Student: How can a nanobody grip a site where acidic and basic side chains sit side by side, with little hydrophobic surface between them?

Tutor: It has to reconcile charge with shape. The site spans helices and a loop of a YdhG-like domain-containing protein. Both the structures and the changes in binding are predicted here, not measured.

Student: The target sequence is: MATEPGDADVEAYVAAVEHPVRRRDAQRLLDLMGRISDERPRMWGSSIVGFGQYHYRYPSGREGDGPTASFSPRKAAITVYLPDGVGPHADELARLGAHTTGKGCLYLKDLDAVDLRVLEGIVRSSYETVTDGVFGSRAEG

The starting nanobody, numbered sequentially rather than by an antibody scheme, is: QVQLQESGGGLVQPGGSLRLSCAASGSGVIIYSFGWYRQPPGKQREWVATITKRGRIHYADSVKGRFAISRDNAKNTVYLQMNDLKPEDTAVYYCNAYVKGKFSWGQGTQVTVSS

A model of the two together, with the target as the first chain:
Amino acid sequence: MATEPGDADVEAYVAAVEHPVRRRDAQRLLDLMGRISDERPRMWGSSIVGFGQYHYRYPSGREGDGPTASFSPRKAAITVYLPDGVGPHADELARLGAHTTGKGCLYLKDLDAVDLRVLEGIVRSSYETVTDGVFGSRAEG
Amino acid sequence: QVQLQESGGGLVQPGGSLRLSCAASGSGVIIYSFGWYRQPPGKQREWVATITKRGRIHYADSVKGRFAISRDNAKNTVYLQMNDLKPEDTAVYYCNAYVKGKFSWGQGTQVTVSS
């Protein structure tokens, strides 16, 4: 089922985020990823706000689509997805401030506790890598 | 803080054309993306077309091939050329701007397609 781009759906979703820090930080990521991507945000499923779209195809033959840059406000933290993995960003992550990571994911409890210029650099680098067609090592492939 | 003013709506016969315009002011920066939406009588607002700052364009299936979106960044203005208009295109057409992580809406302009 194709999802049409919908500004109202993203705006309503972000406004409905209950946790005030998650809601504030979601708004900040909307601007940051909008500047990076030159794309209008879209909902991916029920909880992921995404910018751009890329197609992936694993050697196994599994394939699908995903947002090139994306985030999800969760109760415990906001998730920033890095489809090129966290490894390429190790030096920048060391300078970022308070965070944790998972496979292809960056978890941030409070954007006031990180260097937003460093975060923007990480997301921009990931966006460019994924736009150039690098596939295969994301956490949620 | 972004203010949008639509113009160009009106009454047109089926098969006819109209060009909508929407000028943006107050943003301080170039609009990240413009969108056109429409609200047909008795229905919910629906997306029509989007154009980004760098010129990427997306259309709803129902208007693809008949409508053309464009923008003039120097004037902070978006356009919607509507060709081969049909009665089901009758709606209030709204301009939408996305910039600095926020969405702004215009007041709307009425388009009526009737013989």

What does F34G+T52S+R56F+Y98E do? Binder F34 grazes target R40, T52 hydrogen-bonds to target D38, R56 forms a salt bridge with target E39, and Y98 bonds to the target's L30 backbone and rests against its R40 and P41.

Tutor: The variant underperforms badly in silico, with no reliable pose. Losing a salt bridge and aromatic packing may contribute, but the edits cannot be separated.

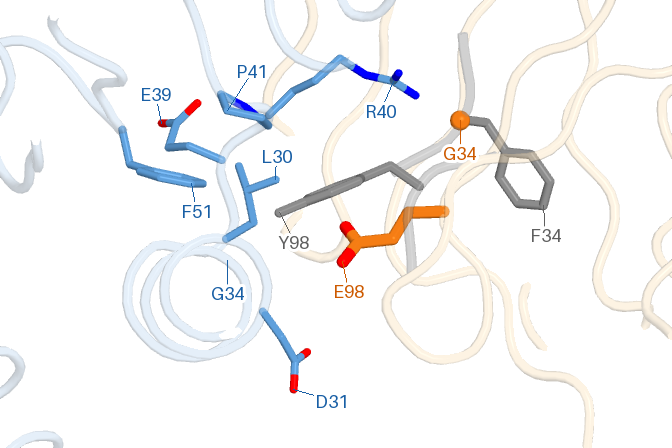
Y98E and F34G (old side chains gray, new orange) are overlaid on the parent's pose near target L30, R40 and P41 (blue). Only one of the repeated predictions is pictured each time, with dashes for its possible hydrogen bonds; the text counts only contacts that most of the models share.

Student: And T52D+R54G+A97P? T52 and the R54 backbone bond to target D38, while A97 brushes target R40.

Tutor: It ranks far lower, and its placement is uncertain. An aspartate beside target D38 could repel it, and glycine and proline may disturb the loops.

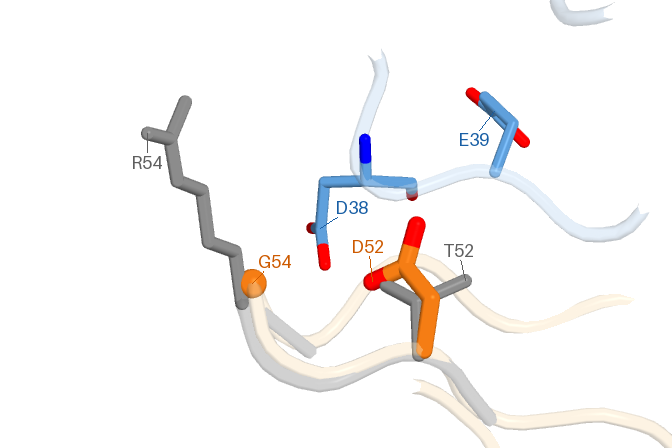
T52D and R54G are overlaid on the parent's pose beside target D38 and E39.

Student: S33Y+T52V+R56Y+Y98W changes S33, which hydrogen-bonds to target R40, and those same partners of target D38, E39 and P41.

Tutor: The modelled interface deteriorates sharply, leaving no dependable pose. Perhaps too much polar pairing gives way to bulk.

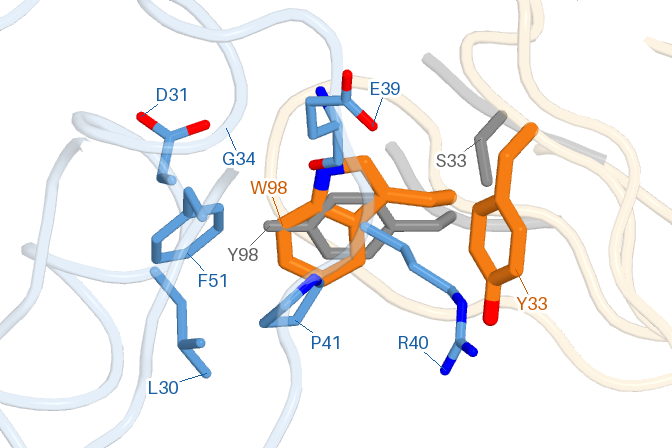
Y98W and S33Y appear with target L30, R40 and P41.

Student: What about S33G alone? Serine bonds to target R40 through both backbone and side chain.

Tutor: It is predicted to impair binding, and the pose becomes uncertain. Glycine offers no side-chain contact and may loosen CDR1.

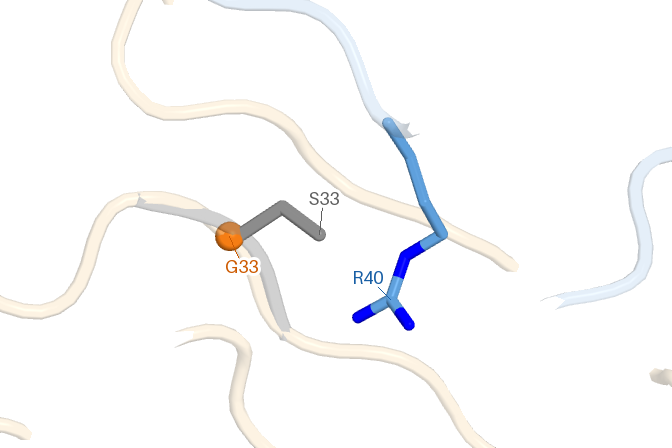
S33G is overlaid on the parent's pose by target R40.

Student: S33Y+Y98E+K100H changes two partners of target R40, plus a lysine skimming target Q27 and D31.

Tutor: It ranks much lower, without a convincing pose. Crowding at binder position 33 or a lost ring at 98 could be responsible.

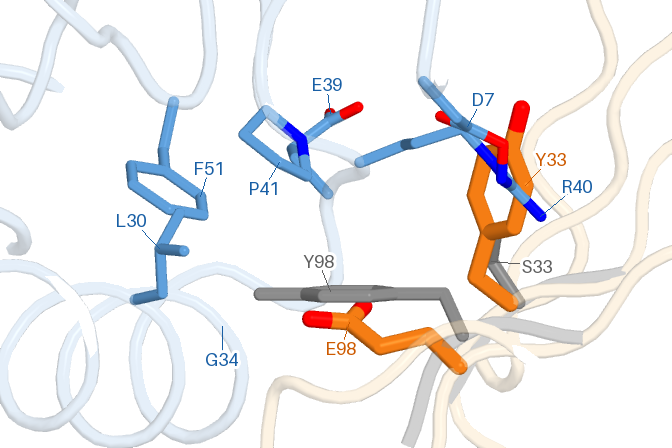
Y98E and S33Y are overlaid on the parent's pose near target L30, R40 and P41.

Student: And T52S alone, where threonine bonds to and leans on target D38?

Tutor: It outperforms the parent in silico and replaces it. Serine keeps the hydroxyl and makes the same contacts, so they don't explain the gain.

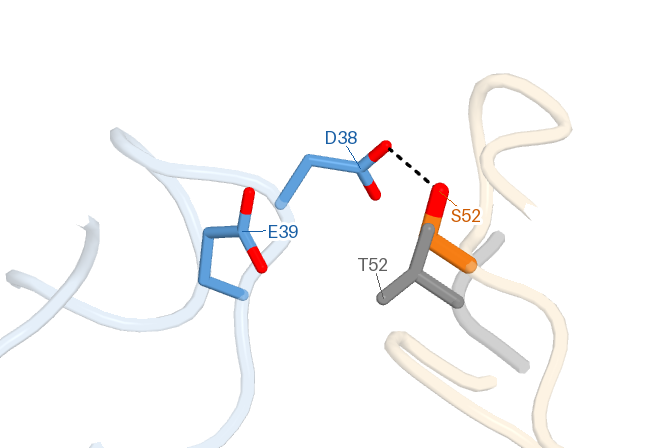
T52S is shown beside target D38 and E39.

Student: N96R changes an asparagine that hydrogen-bonds to target R40.

Tutor: The variant falls far below the parent in rank, with no trustworthy pose. A long cation next to the target's arginine probably brings repulsion and crowding.

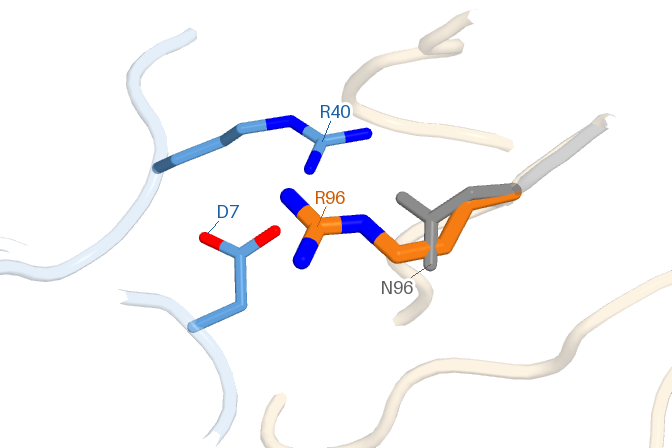
N96R is overlaid on the parent's pose near target D7 and R40.

Student: How about K53R+Y98F+V99G+K100G? The K53 backbone bonds to target D38, and Y98 contacts target L30 and P41. V99 has no steady partner, and K100 grazes target Q27 and D31.

Tutor: The modelled interface improves, making this the parent. R53 adds packing and a salt bridge to target D38. F98 gives up its hydrogen bond but lies against target R40, P41 and F51. Both plausibly help, outweighing binder Y32's lost bond to target D31, though neither is isolated.

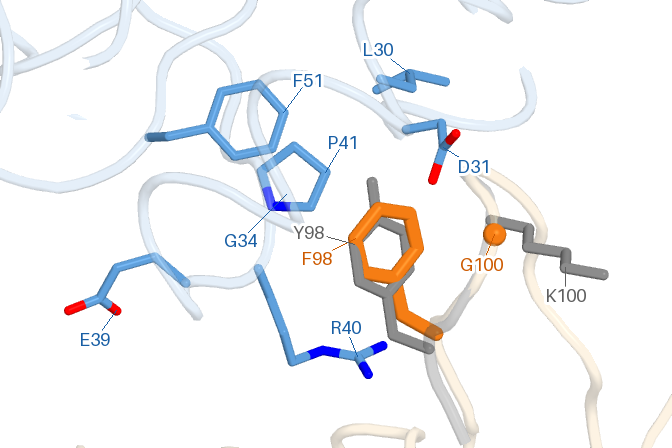
Y98F and K100G appear with target L30, D31, R40, P41 and F51.

Student: What does S33Y do alone, replacing the serine bonded to target R40?

Tutor: It is predicted to impair binding severely. Tyrosine packs against target R40 and P41, but the serine's bonds go, and binder R53 loses its backbone bond and packing with target D38. The ring may be too large to let CDR2 settle.

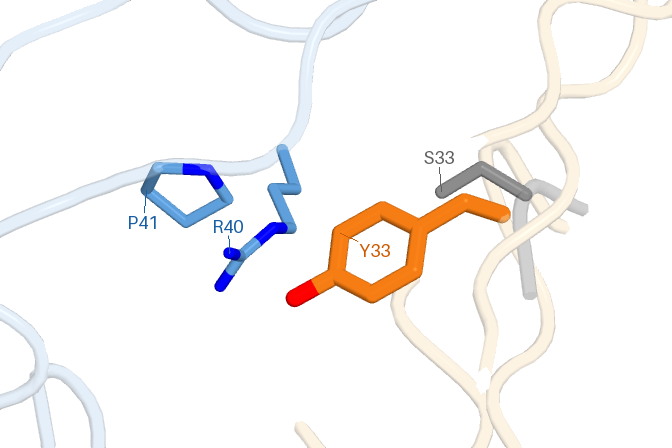
S33Y is shown with target R40 and P41.

Student: And S52Y+N96Y+F103P? S52 bonds to target D38, N96 to target R40, and F103 rests on target E11 and P41.

Tutor: It underperforms by a wide margin, with no clear pose. Rings may crowd the small polar positions, while proline removes an aromatic contact.

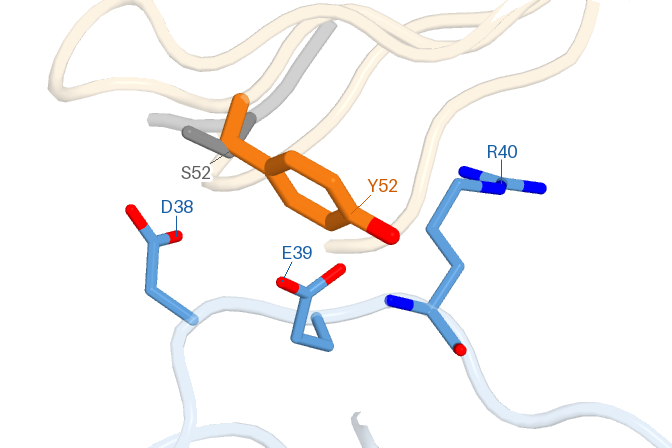
S52Y is overlaid on the parent's pose near target D38, E39 and R40.

Student: Consider I30S+S33I+R54K. I30 has no steady contact, S33 bonds to target R40, and R54 packs against target D38 and bonds to it through the backbone.

Tutor: This ranks far higher and becomes the parent. I33 packs against target D38 and E39, K54 retains the backbone bond, and S30 stays unengaged. Binder W47 now meets target R40, and F98 reaches target L30. Isoleucine may fit snugly against the carbon portions of the acidic residues, although the gain belongs to the edits jointly.

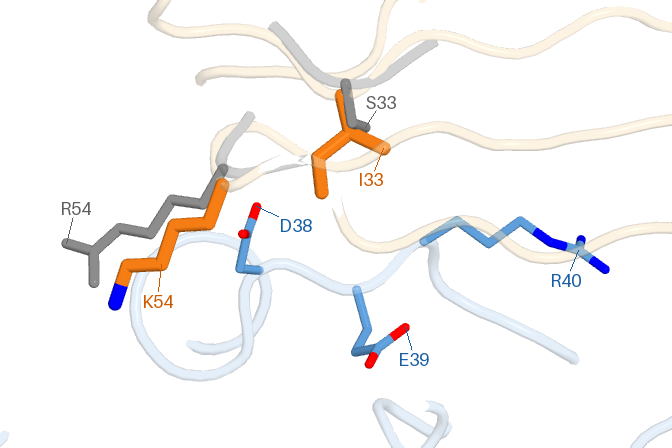
S33I and R54K appear beside target D38, E39 and R40.

Student: What about R53L? Arginine bonds to the target's R35 backbone and holds target D38 by packing, a backbone bond and a salt bridge.

Tutor: The modelled interface deteriorates greatly. Leucine only brushes target D38, and binder I33 and S52 stop packing there. The arginine's charge and reach seem to anchor its neighbors too.

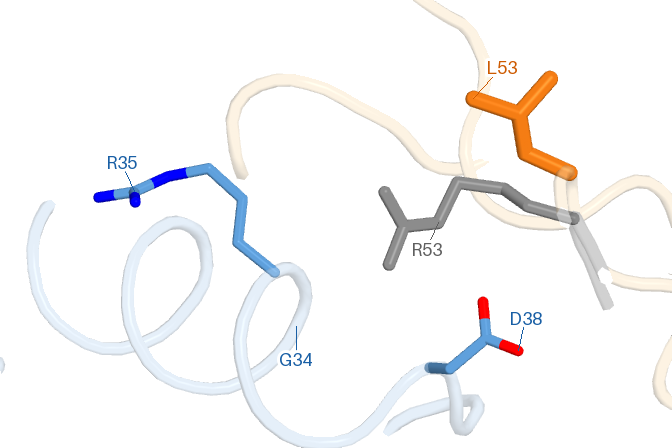
R53L is shown with target G34, R35 and D38.

Student: In I33S+H58T+K102R, I33 lies against target D38 and E39, H58 hydrogen-bonds to that E39, and K102 has no steady partner.

Tutor: The variant ranks lower. S33 regains its bonds to target R40 and R102 touches target Q27, but T58 makes no lasting contact. Those gains apparently don't repay what is lost along the acidic loop.

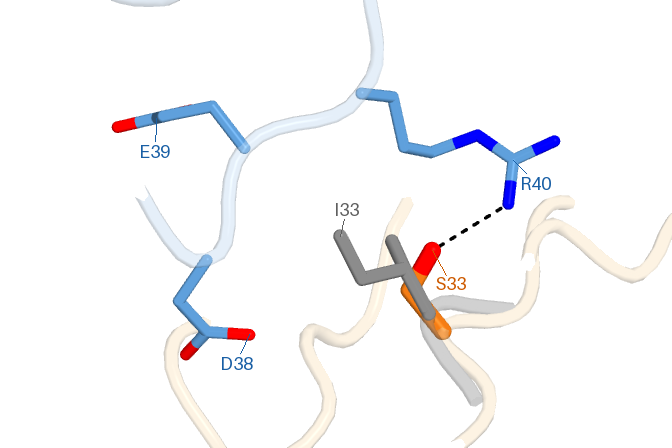
I33S appears with target D38, E39 and R40.

Student: And I33R, replacing the isoleucine against those two target acids?

Tutor: It underperforms heavily in silico. Arginine keeps the packing and forms a salt bridge with target D38, but the pose shifts. Binder R53 loses the target's R35 backbone, and F98 leaves target F51. The longer side chain probably costs more in fit than its charge earns.

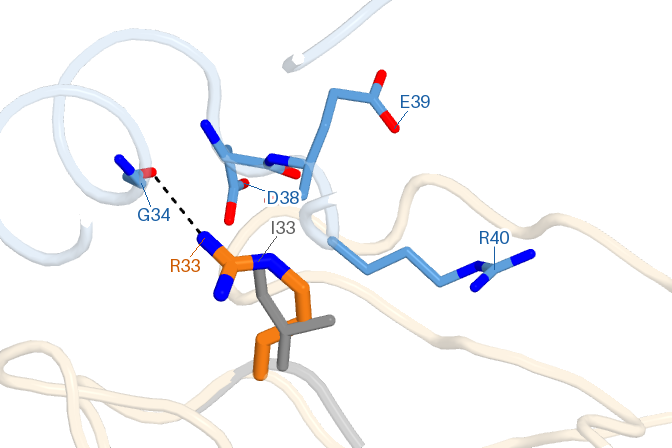
I33R is shown with target G34, D38, E39 and R40.

Student: S52K+R53Y+F103N changes two residues bonded to target D38 and the ring on target E11 and P41.

Tutor: It is predicted to impair binding greatly, and no reliable pose emerges. A lysine at binder position 52 may be unable to replace the neighboring arginine's salt bridge.

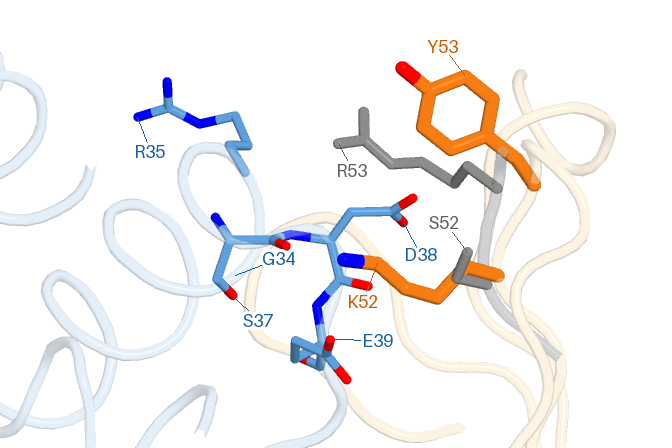
R53Y and S52K are overlaid on the parent's pose near target R35, D38 and E39.

Student: What of R53S+R56Y+F98L+G101A? Both arginines pair with target D38, and R56 also with target E39. F98 covers target L30, P41 and F51, while G101 skims the target helix.

Tutor: It ranks far lower, with its placement in doubt. Removing both cations from the acidic loop is a likely cause, though the smaller residue at 98 could contribute.

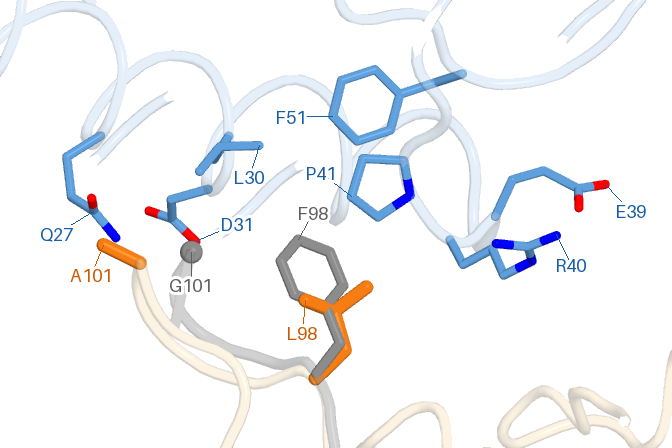
F98L and G101A are overlaid on the parent's pose near target Q27, L30, P41 and F51.

Student: And T50E+H58S+G101Y+K102T? T50 rests on target R40, H58 bonds to target E39, G101 grazes target Q27, L30 and D31, and K102 has no steady contact.

Tutor: The modelled interface deteriorates steeply. Y101 packs against target Q27 and L30, but binder F98 loses that leucine and S58 makes no bond. E50 still touches target R40 yet sits near target E39, where repulsion is plausible.

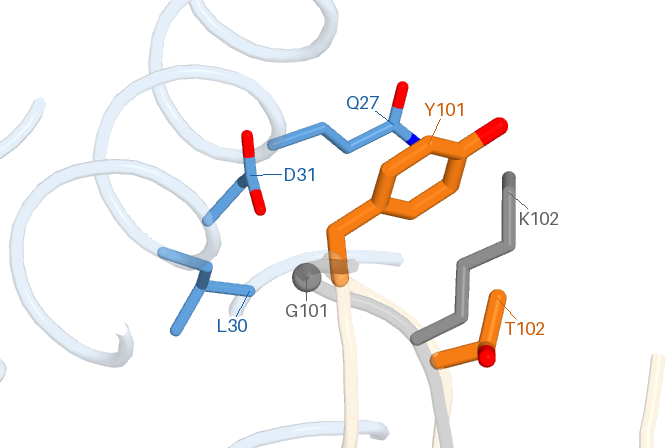
G101Y and K102T appear with target Q27, L30 and D31.

Student: Which design leads overall?

Tutor: The one carrying I30S+S33I+T52S+K53R+R54K+Y98F+V99G+K100G. It ranks far above the start, with a confidently predicted interface. Its sequence is: QVQLQESGGGLVQPGGSLRLSCAASGSGVSIYIFGWYRQPPGKQREWVATISRKGRIHYADSVKGRFAISRDNAKNTVYLQMNDLKPEDTAVYYCNAFGGGKFSWGQGTQVTVSS

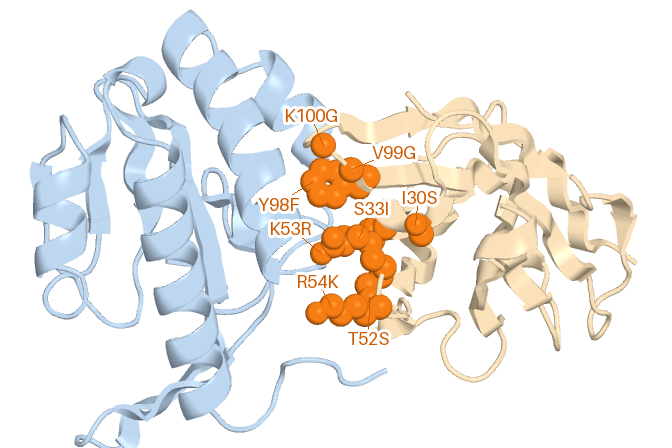
The final complex shows the target in pale blue, the binder in pale orange and side chains differing from the start as orange spheres.

Student: So what does this target want from a binder?

Tutor: The predictions favor surrounding target D38 and E39 with binder arginines at 53 and 56, a small hydroxyl at 52, a backbone bond from 54 and a hydrogen-bonding side chain at 58. Position 33 suits a compact hydrophobic residue, while glycine, tyrosine and arginine each fare worse than the residue they replace.

Around that core, binder W47 and T50 pack against target R40, F98 covers target L30, P41 and F51, and F103 and W105 meet target E11. The predictions disfavor removing the arginine at 53 or placing one at 96, near target R40. Less certainly, since those edits come in groups, they argue against acids at 50 or 52 and against losing the rings at 98 and 103.